Substitutions in a minibinder against a bacterial DUF6285 domain-containing protein

The surface this binder covers on its target, a bacterial DUF6285 domain-containing protein, is mostly helical. It is lined with leucines, isoleucines and tryptophans, with polar and charged side chains among and around them. Everything described here as a structure or an effect on binding is computed, not measured.

Target sequence: MQDRPTVLELLREVERFLQELASSLEGGRRFQALVAANAVRIVMRELEGEEDQLRQEWEALDRLLGPQPMPNLTSQLREGVKERLQELCRRINQGEADPSHPLREGIISFLWLLTRHKLQVNDPGWLERPRA

Starting binder, 84 residues: DDKEIIKALFKLFLKNAIKQFSTDVDDDDDKKVLKLLKKMLKAFDKGDYKKLKKLQKKVRKKVKDIKDPLKKLSVYALFLIIPE

The two are predicted to dock like this:
């Protein structure tokens, strides 16, 4: 609550500075400043998206494996998701994704969620069928 | 159609598996799996499903040696969605 500026706030200021710097430069130096600004923007987007993705993954794991208290810190959430993924691996190895198992469909859906997050596939329009 | 959707899902799962195994190239077991996954993508793009199934069996034999859960789950996904 009081820990400001946050990492994202700091990065936003760096991006703003680089964009302003680029407007006063020419040629290769301008290009380099714009590339750096874009790199900062990519990192910012990843940090903003990672926490949301981890929360979605935690909630999906709650539905698959049973609810657990969600850690408050992003670093703890990241590690906790990793630990719950290890448990999912154990259950799959023990047959809980086998044909006819009640969890199979949910596991496939979860693996799809995880894949979308890692590949940055945010809009699966091919799964949403247009009318004839 | 459903077959095209299954193929698209499998390809996305396979691309993700390749991405996951590309992040730690120092582990010998991961390097062997990555090589097989790349061969699987090549076989998939050619429509060679006989070769694809043979490569999947080789990867399945190695799944116990995979330590990272993201890598292991990316391989499990390939066993659950199988193109025809």

The binder approaches mainly with two helices. Helix 1 lies along the target's W112, T115, L119 and W126, while helix 4 covers the patch around the target's L85, C89, I92 and I108. Each substitution below is in the binder, and each variant is compared with the baseline, the best design up to that point.

1. When you put A77V and L80F into the binder, predicted affinity for the target falls sharply. In the baseline, both positions face the target from helix 4: A77 rests against the target's L111, and L80 lies against A97 and I108 while its backbone hydrogen-bonds to R104. The variant cannot be placed on the target reliably, so there are no new contacts to read. Both substitutions add bulk, which may crowd a close fit, but we cannot tell which is responsible.

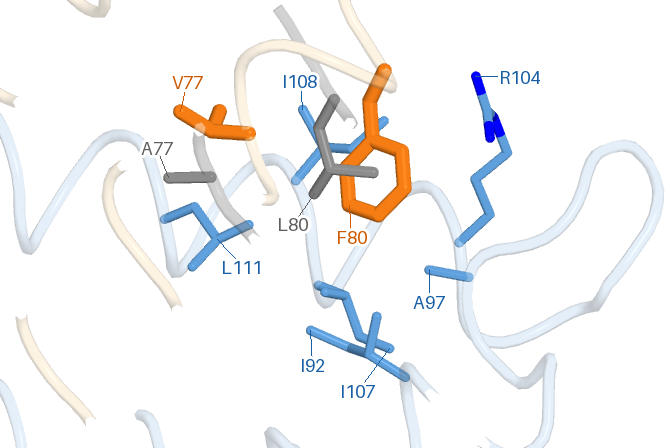
L80F and A77V near the target's I92, A97, R104, I108 and L111, with old side chains in gray, new ones in orange and target residues in blue. Here and below, any dashes link polar atoms that lie close in one sampled model; the description keeps to bonds found in a majority of the models.

2. For the K64H variant, the predicted strength of binding persists at about the same level. K64, in helix 3, has no lasting contact with the target, and the histidine only grazes the target's N93. So peripheral a position probably has little to gain or lose. The baseline keeps its lysine.

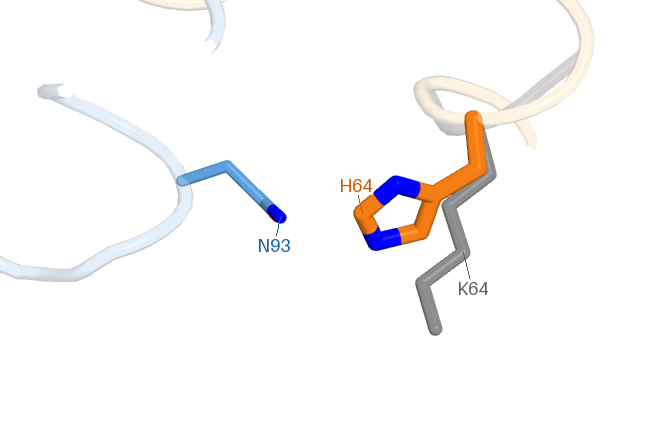
K64H beside the target's N93.

3. Judged against the baseline, the variant with I5V and L73E has a much looser predicted hold on the target. I5, in helix 1, touches the target's W126, and L73, in helix 4, sits among the target's L85, L88, C89 and L111. No dependable bound arrangement emerges for the variant. Burying a carboxylate among nonpolar groups strips away its water and offers nothing in return, so L73E is the likelier cause, though the shorter valine may contribute.

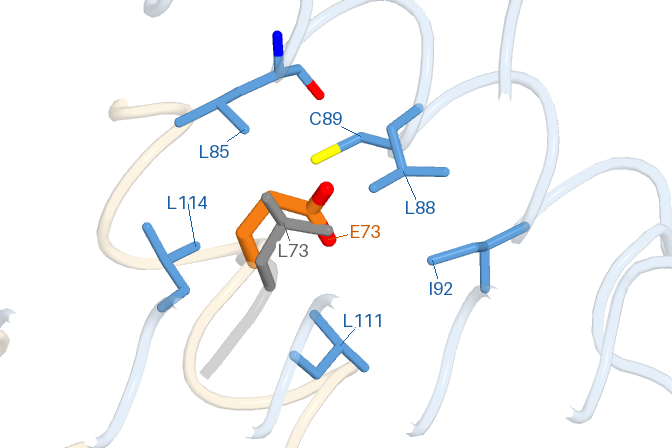
L73E, laid onto the baseline's pose, among the target's L85, L88, C89 and L111.

4. L70F is predicted to be strongly unfavorable for binding. L70, in helix 4, contacts the target's L85, L114 and K118. The phenylalanine keeps L85 and K118 but loses L114. A flat, rigid ring fills space differently from a branched leucine, yet this modest change in contacts does not by itself explain so large a drop. The substitution is discarded.

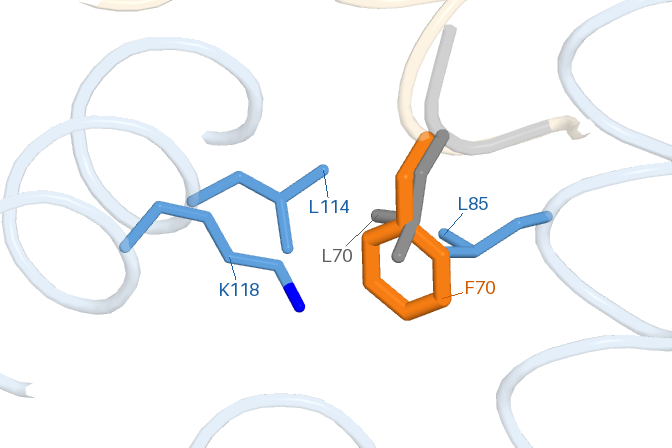
L70F with the target's L85, L114 and K118.

5. In terms of predicted binding, N16A with L73F makes the binder far inferior to the baseline. N16, in helix 1, lies against the target's T115 and L119, and L73 occupies the nonpolar site around the target's L88 and L111. The variant's position on the target is too uncertain to interpret. Alanine gives up contact surface and phenylalanine may overfill the leucine's site, so either could be at fault. Both variants that replace L73 fare badly, but each carries a second substitution.

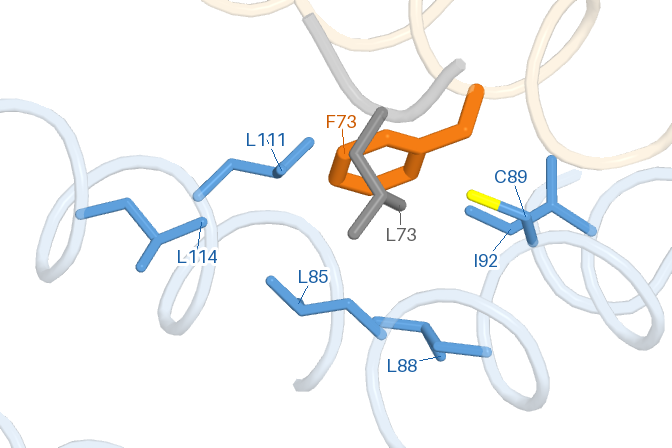
L73F among the target's L85, L88, C89, L111 and L114.

6. Next is the binder carrying L70Y, which is predicted to outperform the baseline in binding the target. Like phenylalanine, tyrosine keeps the leucine's contacts with the target's L85 and K118 and gives up L114, so losing L114 cannot be what separates these outcomes. The chemical difference between the two rings is a hydroxyl. It plausibly suits the polar rim near the target's E57, although no steady hydrogen bond appears in this variant. L70Y enters the baseline.

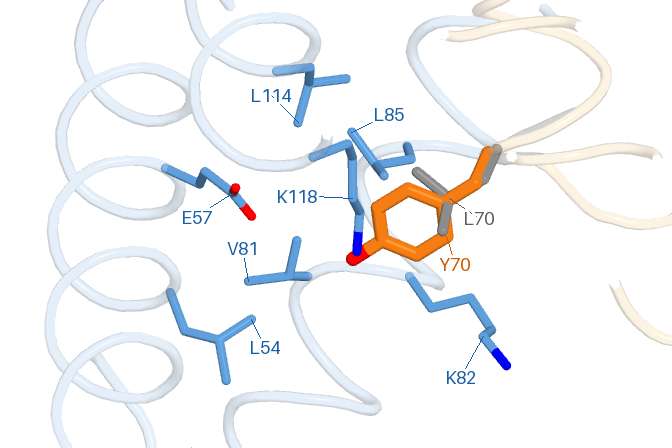
L70Y surrounded by the target's E57, K82, L85, L114 and K118.

7. When you put K11E and L80I into the binder, predicted affinity rises. Position 11, in helix 1, makes no lasting target contact as either lysine or glutamate. I80 keeps the leucine's contacts with the target's A97 and I108 and the backbone hydrogen bond to R104, and it also reaches I92. Elsewhere, the binder's Y70 now hydrogen-bonds to the target's E57 and the binder's Q20 meets K118, while K19 loses its hydrogen bond to the K118 backbone and A77 leaves L111. Isoleucine's branching may fit this nonpolar patch better, and glutamate may help by trimming the binder's positive charge, but their effects cannot be separated. Both are carried forward.

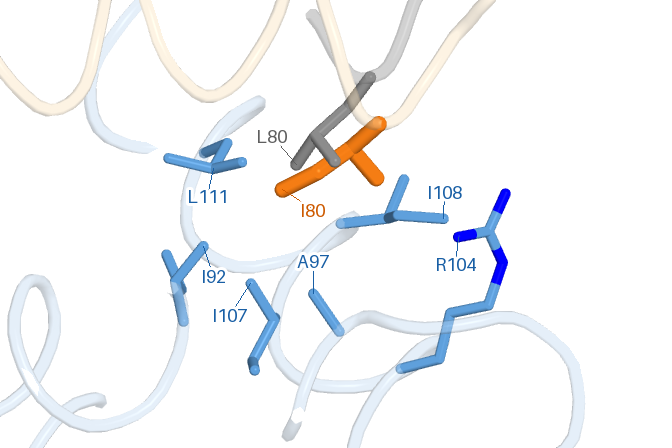
L80I with the target's I92, A97, R104 and I108.

8. For the variant with K15D and K19F, the computed strength of binding is essentially unchanged. In the current baseline, both of these helix 1 lysines lean on the target's W126, and K19 forms a salt bridge with the target's D123. D15 makes no steady contact, and F19 rests on the target's N122 instead. Exposed salt bridges often contribute little because water competes for both charges, which may apply here, though the substitutions could also offset each other. Neither is kept.

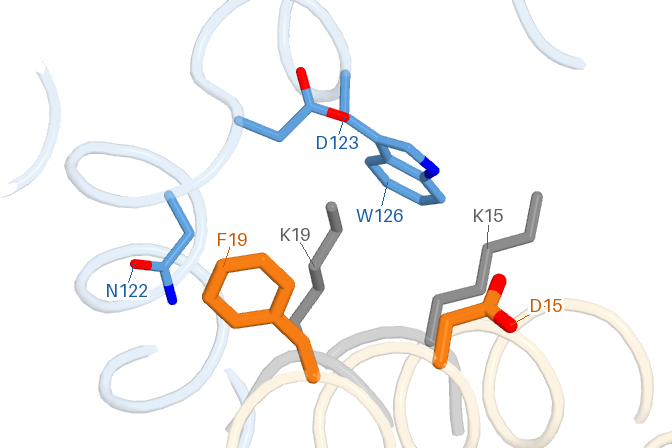
K19F and K15D near the target's N122, D123 and W126.

9. Judged against the baseline, the N16D variant's modelled hold on the target is looser. Asparagine and aspartate are almost the same shape, and both touch the target's T115, so the contacts do not explain the difference. The substitution replaces a neutral amide with a charge, which is probably costly to shield from water beside the target's T115 and L119. N16 stays.

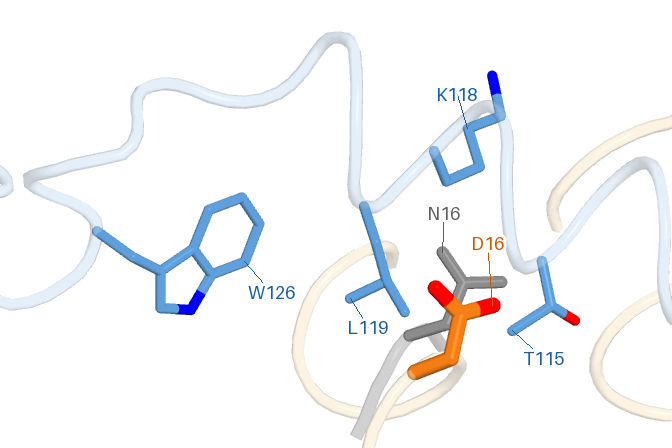
N16D with the target's T115, K118, L119 and W126.

10. F13V is predicted to be highly unfavorable for binding. The F13 ring extends from helix 1 to the target's L111, W112 and T115, whereas valine reaches only W112. The binder's A77 picks up L111 and its I81 picks up W112, evidently without making up the loss. Because this is a lone substitution, it is good evidence that the site needs a large side chain to fill it. F13 is retained.

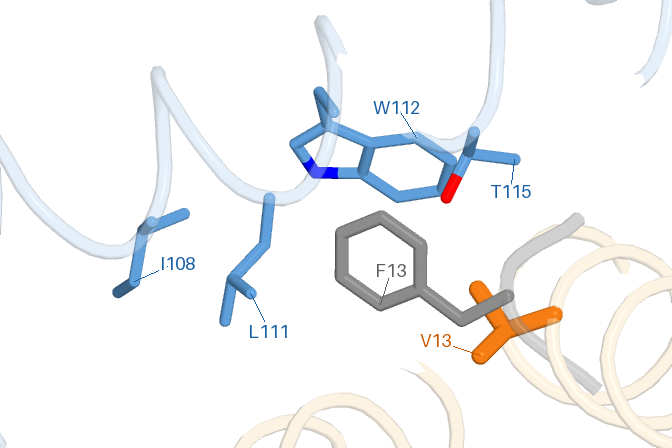
F13V with the target's I108, L111, W112 and T115.

11. In terms of computed binding, L9M leaves the binder on par with the baseline. Leucine and methionine both lie against the target's W112 from helix 1. They are nonpolar and similar in volume, and the broad tryptophan ring seems to accept either shape. The baseline keeps L9.

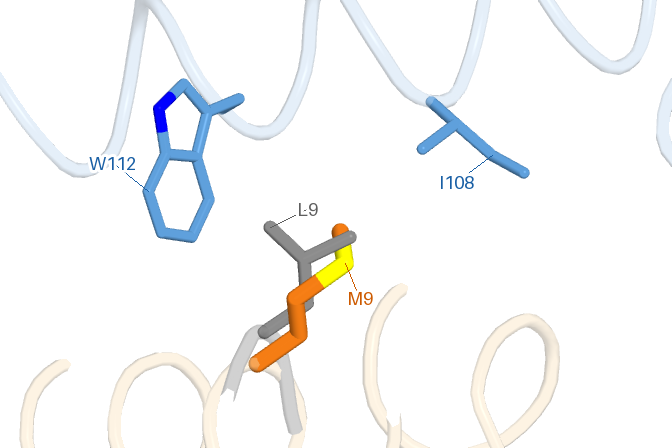
L9M near the target's I108 and W112.

12. The binder carrying I81M is predicted to underperform the baseline. I81 sits in the loop after helix 4 and touches the target's I108. Methionine does the same, and the binder's A77 regains the target's L111, so the contacts offer no clear reason for the decline. One possibility is that a flexible methionine pays more to be held still than a compact isoleucine does. I81 remains.

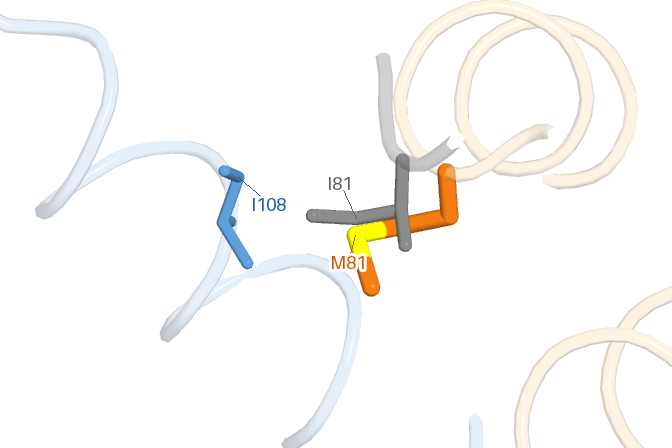
I81M beside the target's I108.

13. When you put K15R into the binder, predicted affinity holds. The lysine lies against the target's W126, while the arginine only brushes it. The positive charge is preserved, and loosening the contact has no evident cost. Together with variant 8, this suggests that position 15 carries little of the interface. The baseline is unchanged.

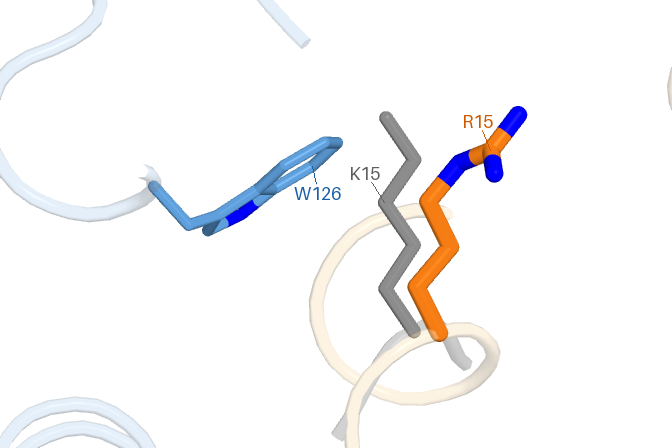
K15R beside the target's W126.

14. For the Y76V variant, the predicted strength of binding shrinks greatly. Y76, in helix 4, spreads across the target's C89 and I92. Valine keeps I92 but loses C89, and a new contact between the binder's Y70 and the target's E57 does not compensate. As at position 13, removing a ring probably leaves nonpolar surface poorly covered. Valine also favors helices only weakly, which may add to the cost. Y76 is kept.

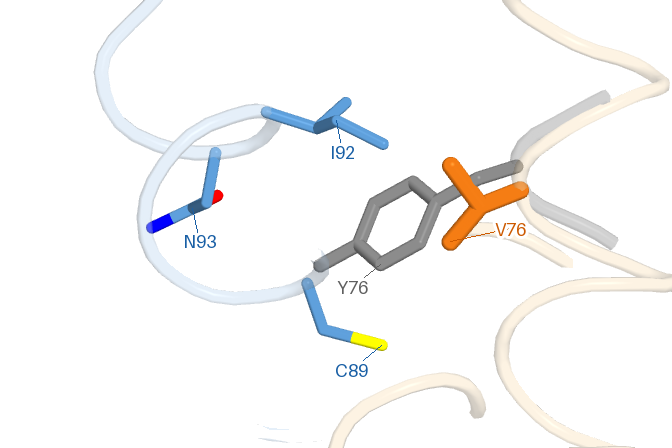
Y76V with the target's C89, I92 and N93.

15. Judged against the baseline, the L12D variant's predicted hold on the target is firmer. In the baseline, L12 of helix 1 touches only the target's W112. Aspartate keeps that contact, hydrogen-bonds to W126 and forms salt bridges with R129 and R131 in a target loop. The binder's E11 now meets W126 and pairs with R129 too, and N16 regains L119. Compare this with N16D, which adds the same charge but gains no partner. Here the carboxylate has arginines and a hydrogen-bond donor within reach, which likely repays the water it sheds. L12D joins the baseline.

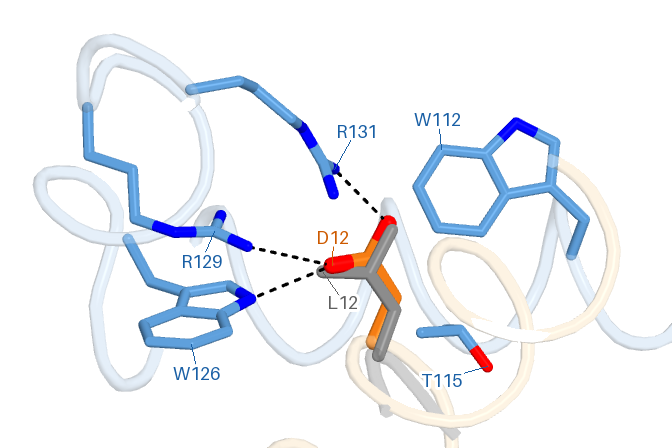
L12D with the target's W112, W126, R129 and R131.

16. S22G is predicted to be neutral for binding. Neither the serine nor the glycine at this helix 1 position makes a lasting contact with the target. Glycine can destabilize a helix, but no such penalty shows in the computed binding. The serine stays.

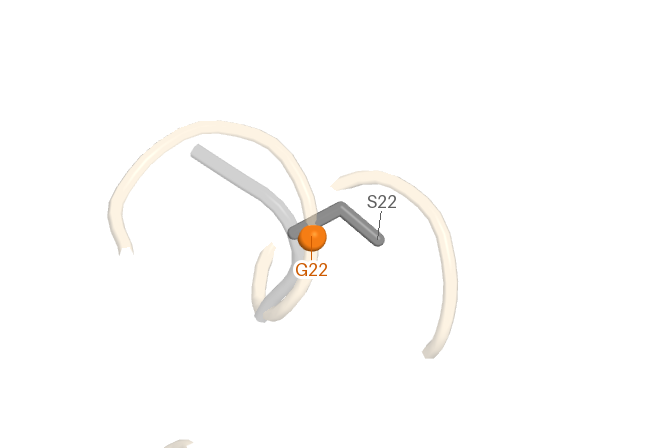
S22G, with no target residue close enough to be drawn.

17. In terms of predicted binding, K15L with K72T leaves the binder level with the baseline. L15 rests on the target's W126 as the lysine does, and T72, in helix 4, preserves the contact with the target's C89. The binder's Y76 adds a contact and hydrogen bond with the target's N93, and Y70 settles against E57, without a net benefit. Neither lysine's charge appears essential, and extra contacts need not mean a better design. Neither substitution is adopted.

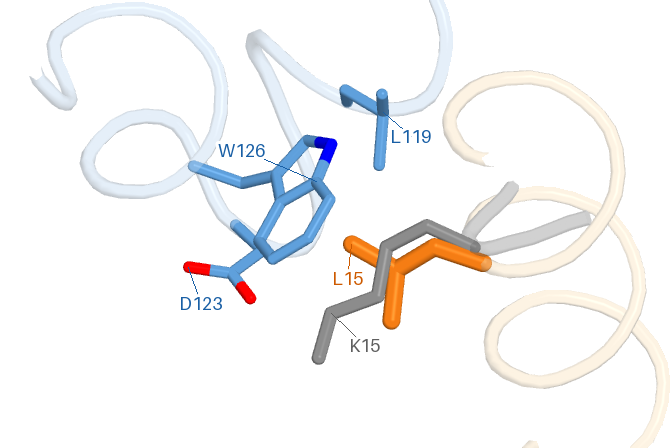
K15L near the target's L119, D123 and W126.

18. The binder carrying A8Q and E11F is predicted to match the baseline in binding the target. A8, in helix 1, has no steady contact in this baseline, whereas glutamine reaches the target's R131. F11 keeps the glutamate's contact with the target's W126 but gives up its salt bridge to R129. The gain and loss may cancel, or both may be small while D12 remains to pair with the arginines. The baseline stands.

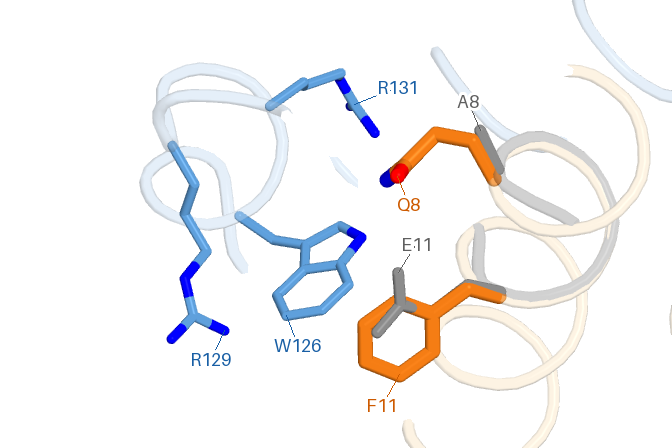
E11F and A8Q with the target's W126, R129 and R131.

The best design overall is variant 15, which carries K11E, L12D, L70Y and L80I. It is predicted to bind far better than the starting binder, and its interface is modelled with confidence.

Final binder: DDKEIIKALFEDFLKNAIKQFSTDVDDDDDKKVLKLLKKMLKAFDKGDYKKLKKLQKKVRKKVKDIKDPYKKLSVYALFIIIPE

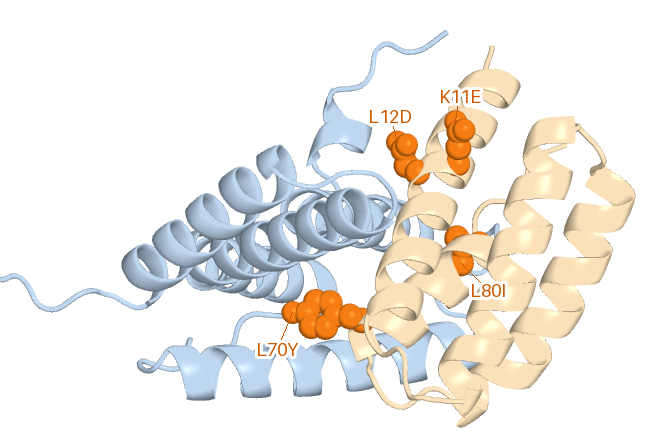
The whole final complex, with the target in pale blue, the binder in pale orange and side chains that differ from the start as orange spheres.

The predictions favor a binder that fills this target's nonpolar center closely. The clearest requirements are large rings at binder positions 13 and 76: phenylalanine against the target's L111, W112 and T115, and tyrosine across C89 and I92. Leucine at 73 is the safest choice for the site around the target's L85, L88 and L111, though it is never tested alone. Isoleucines at 80 and 81 suit the patch around the target's I108, and position 9 takes leucine or methionine against W112.

At the rim, the predictions favor polar groups with partners: tyrosine at binder position 70, near the target's E57, and aspartate at 12, facing W126, R129 and R131. Neutral asparagine is preferred at 16. Positions 15, 22 and 64 look tolerant, as do 8, 11, 19 and 72 on the weaker evidence of paired substitutions. The computed outcomes argue against valine at 13 or 76, phenylalanine at 70, aspartate at 16 and methionine at 81. Less certainly, they also argue against charge at 73 and added bulk at 73, 77 or 80.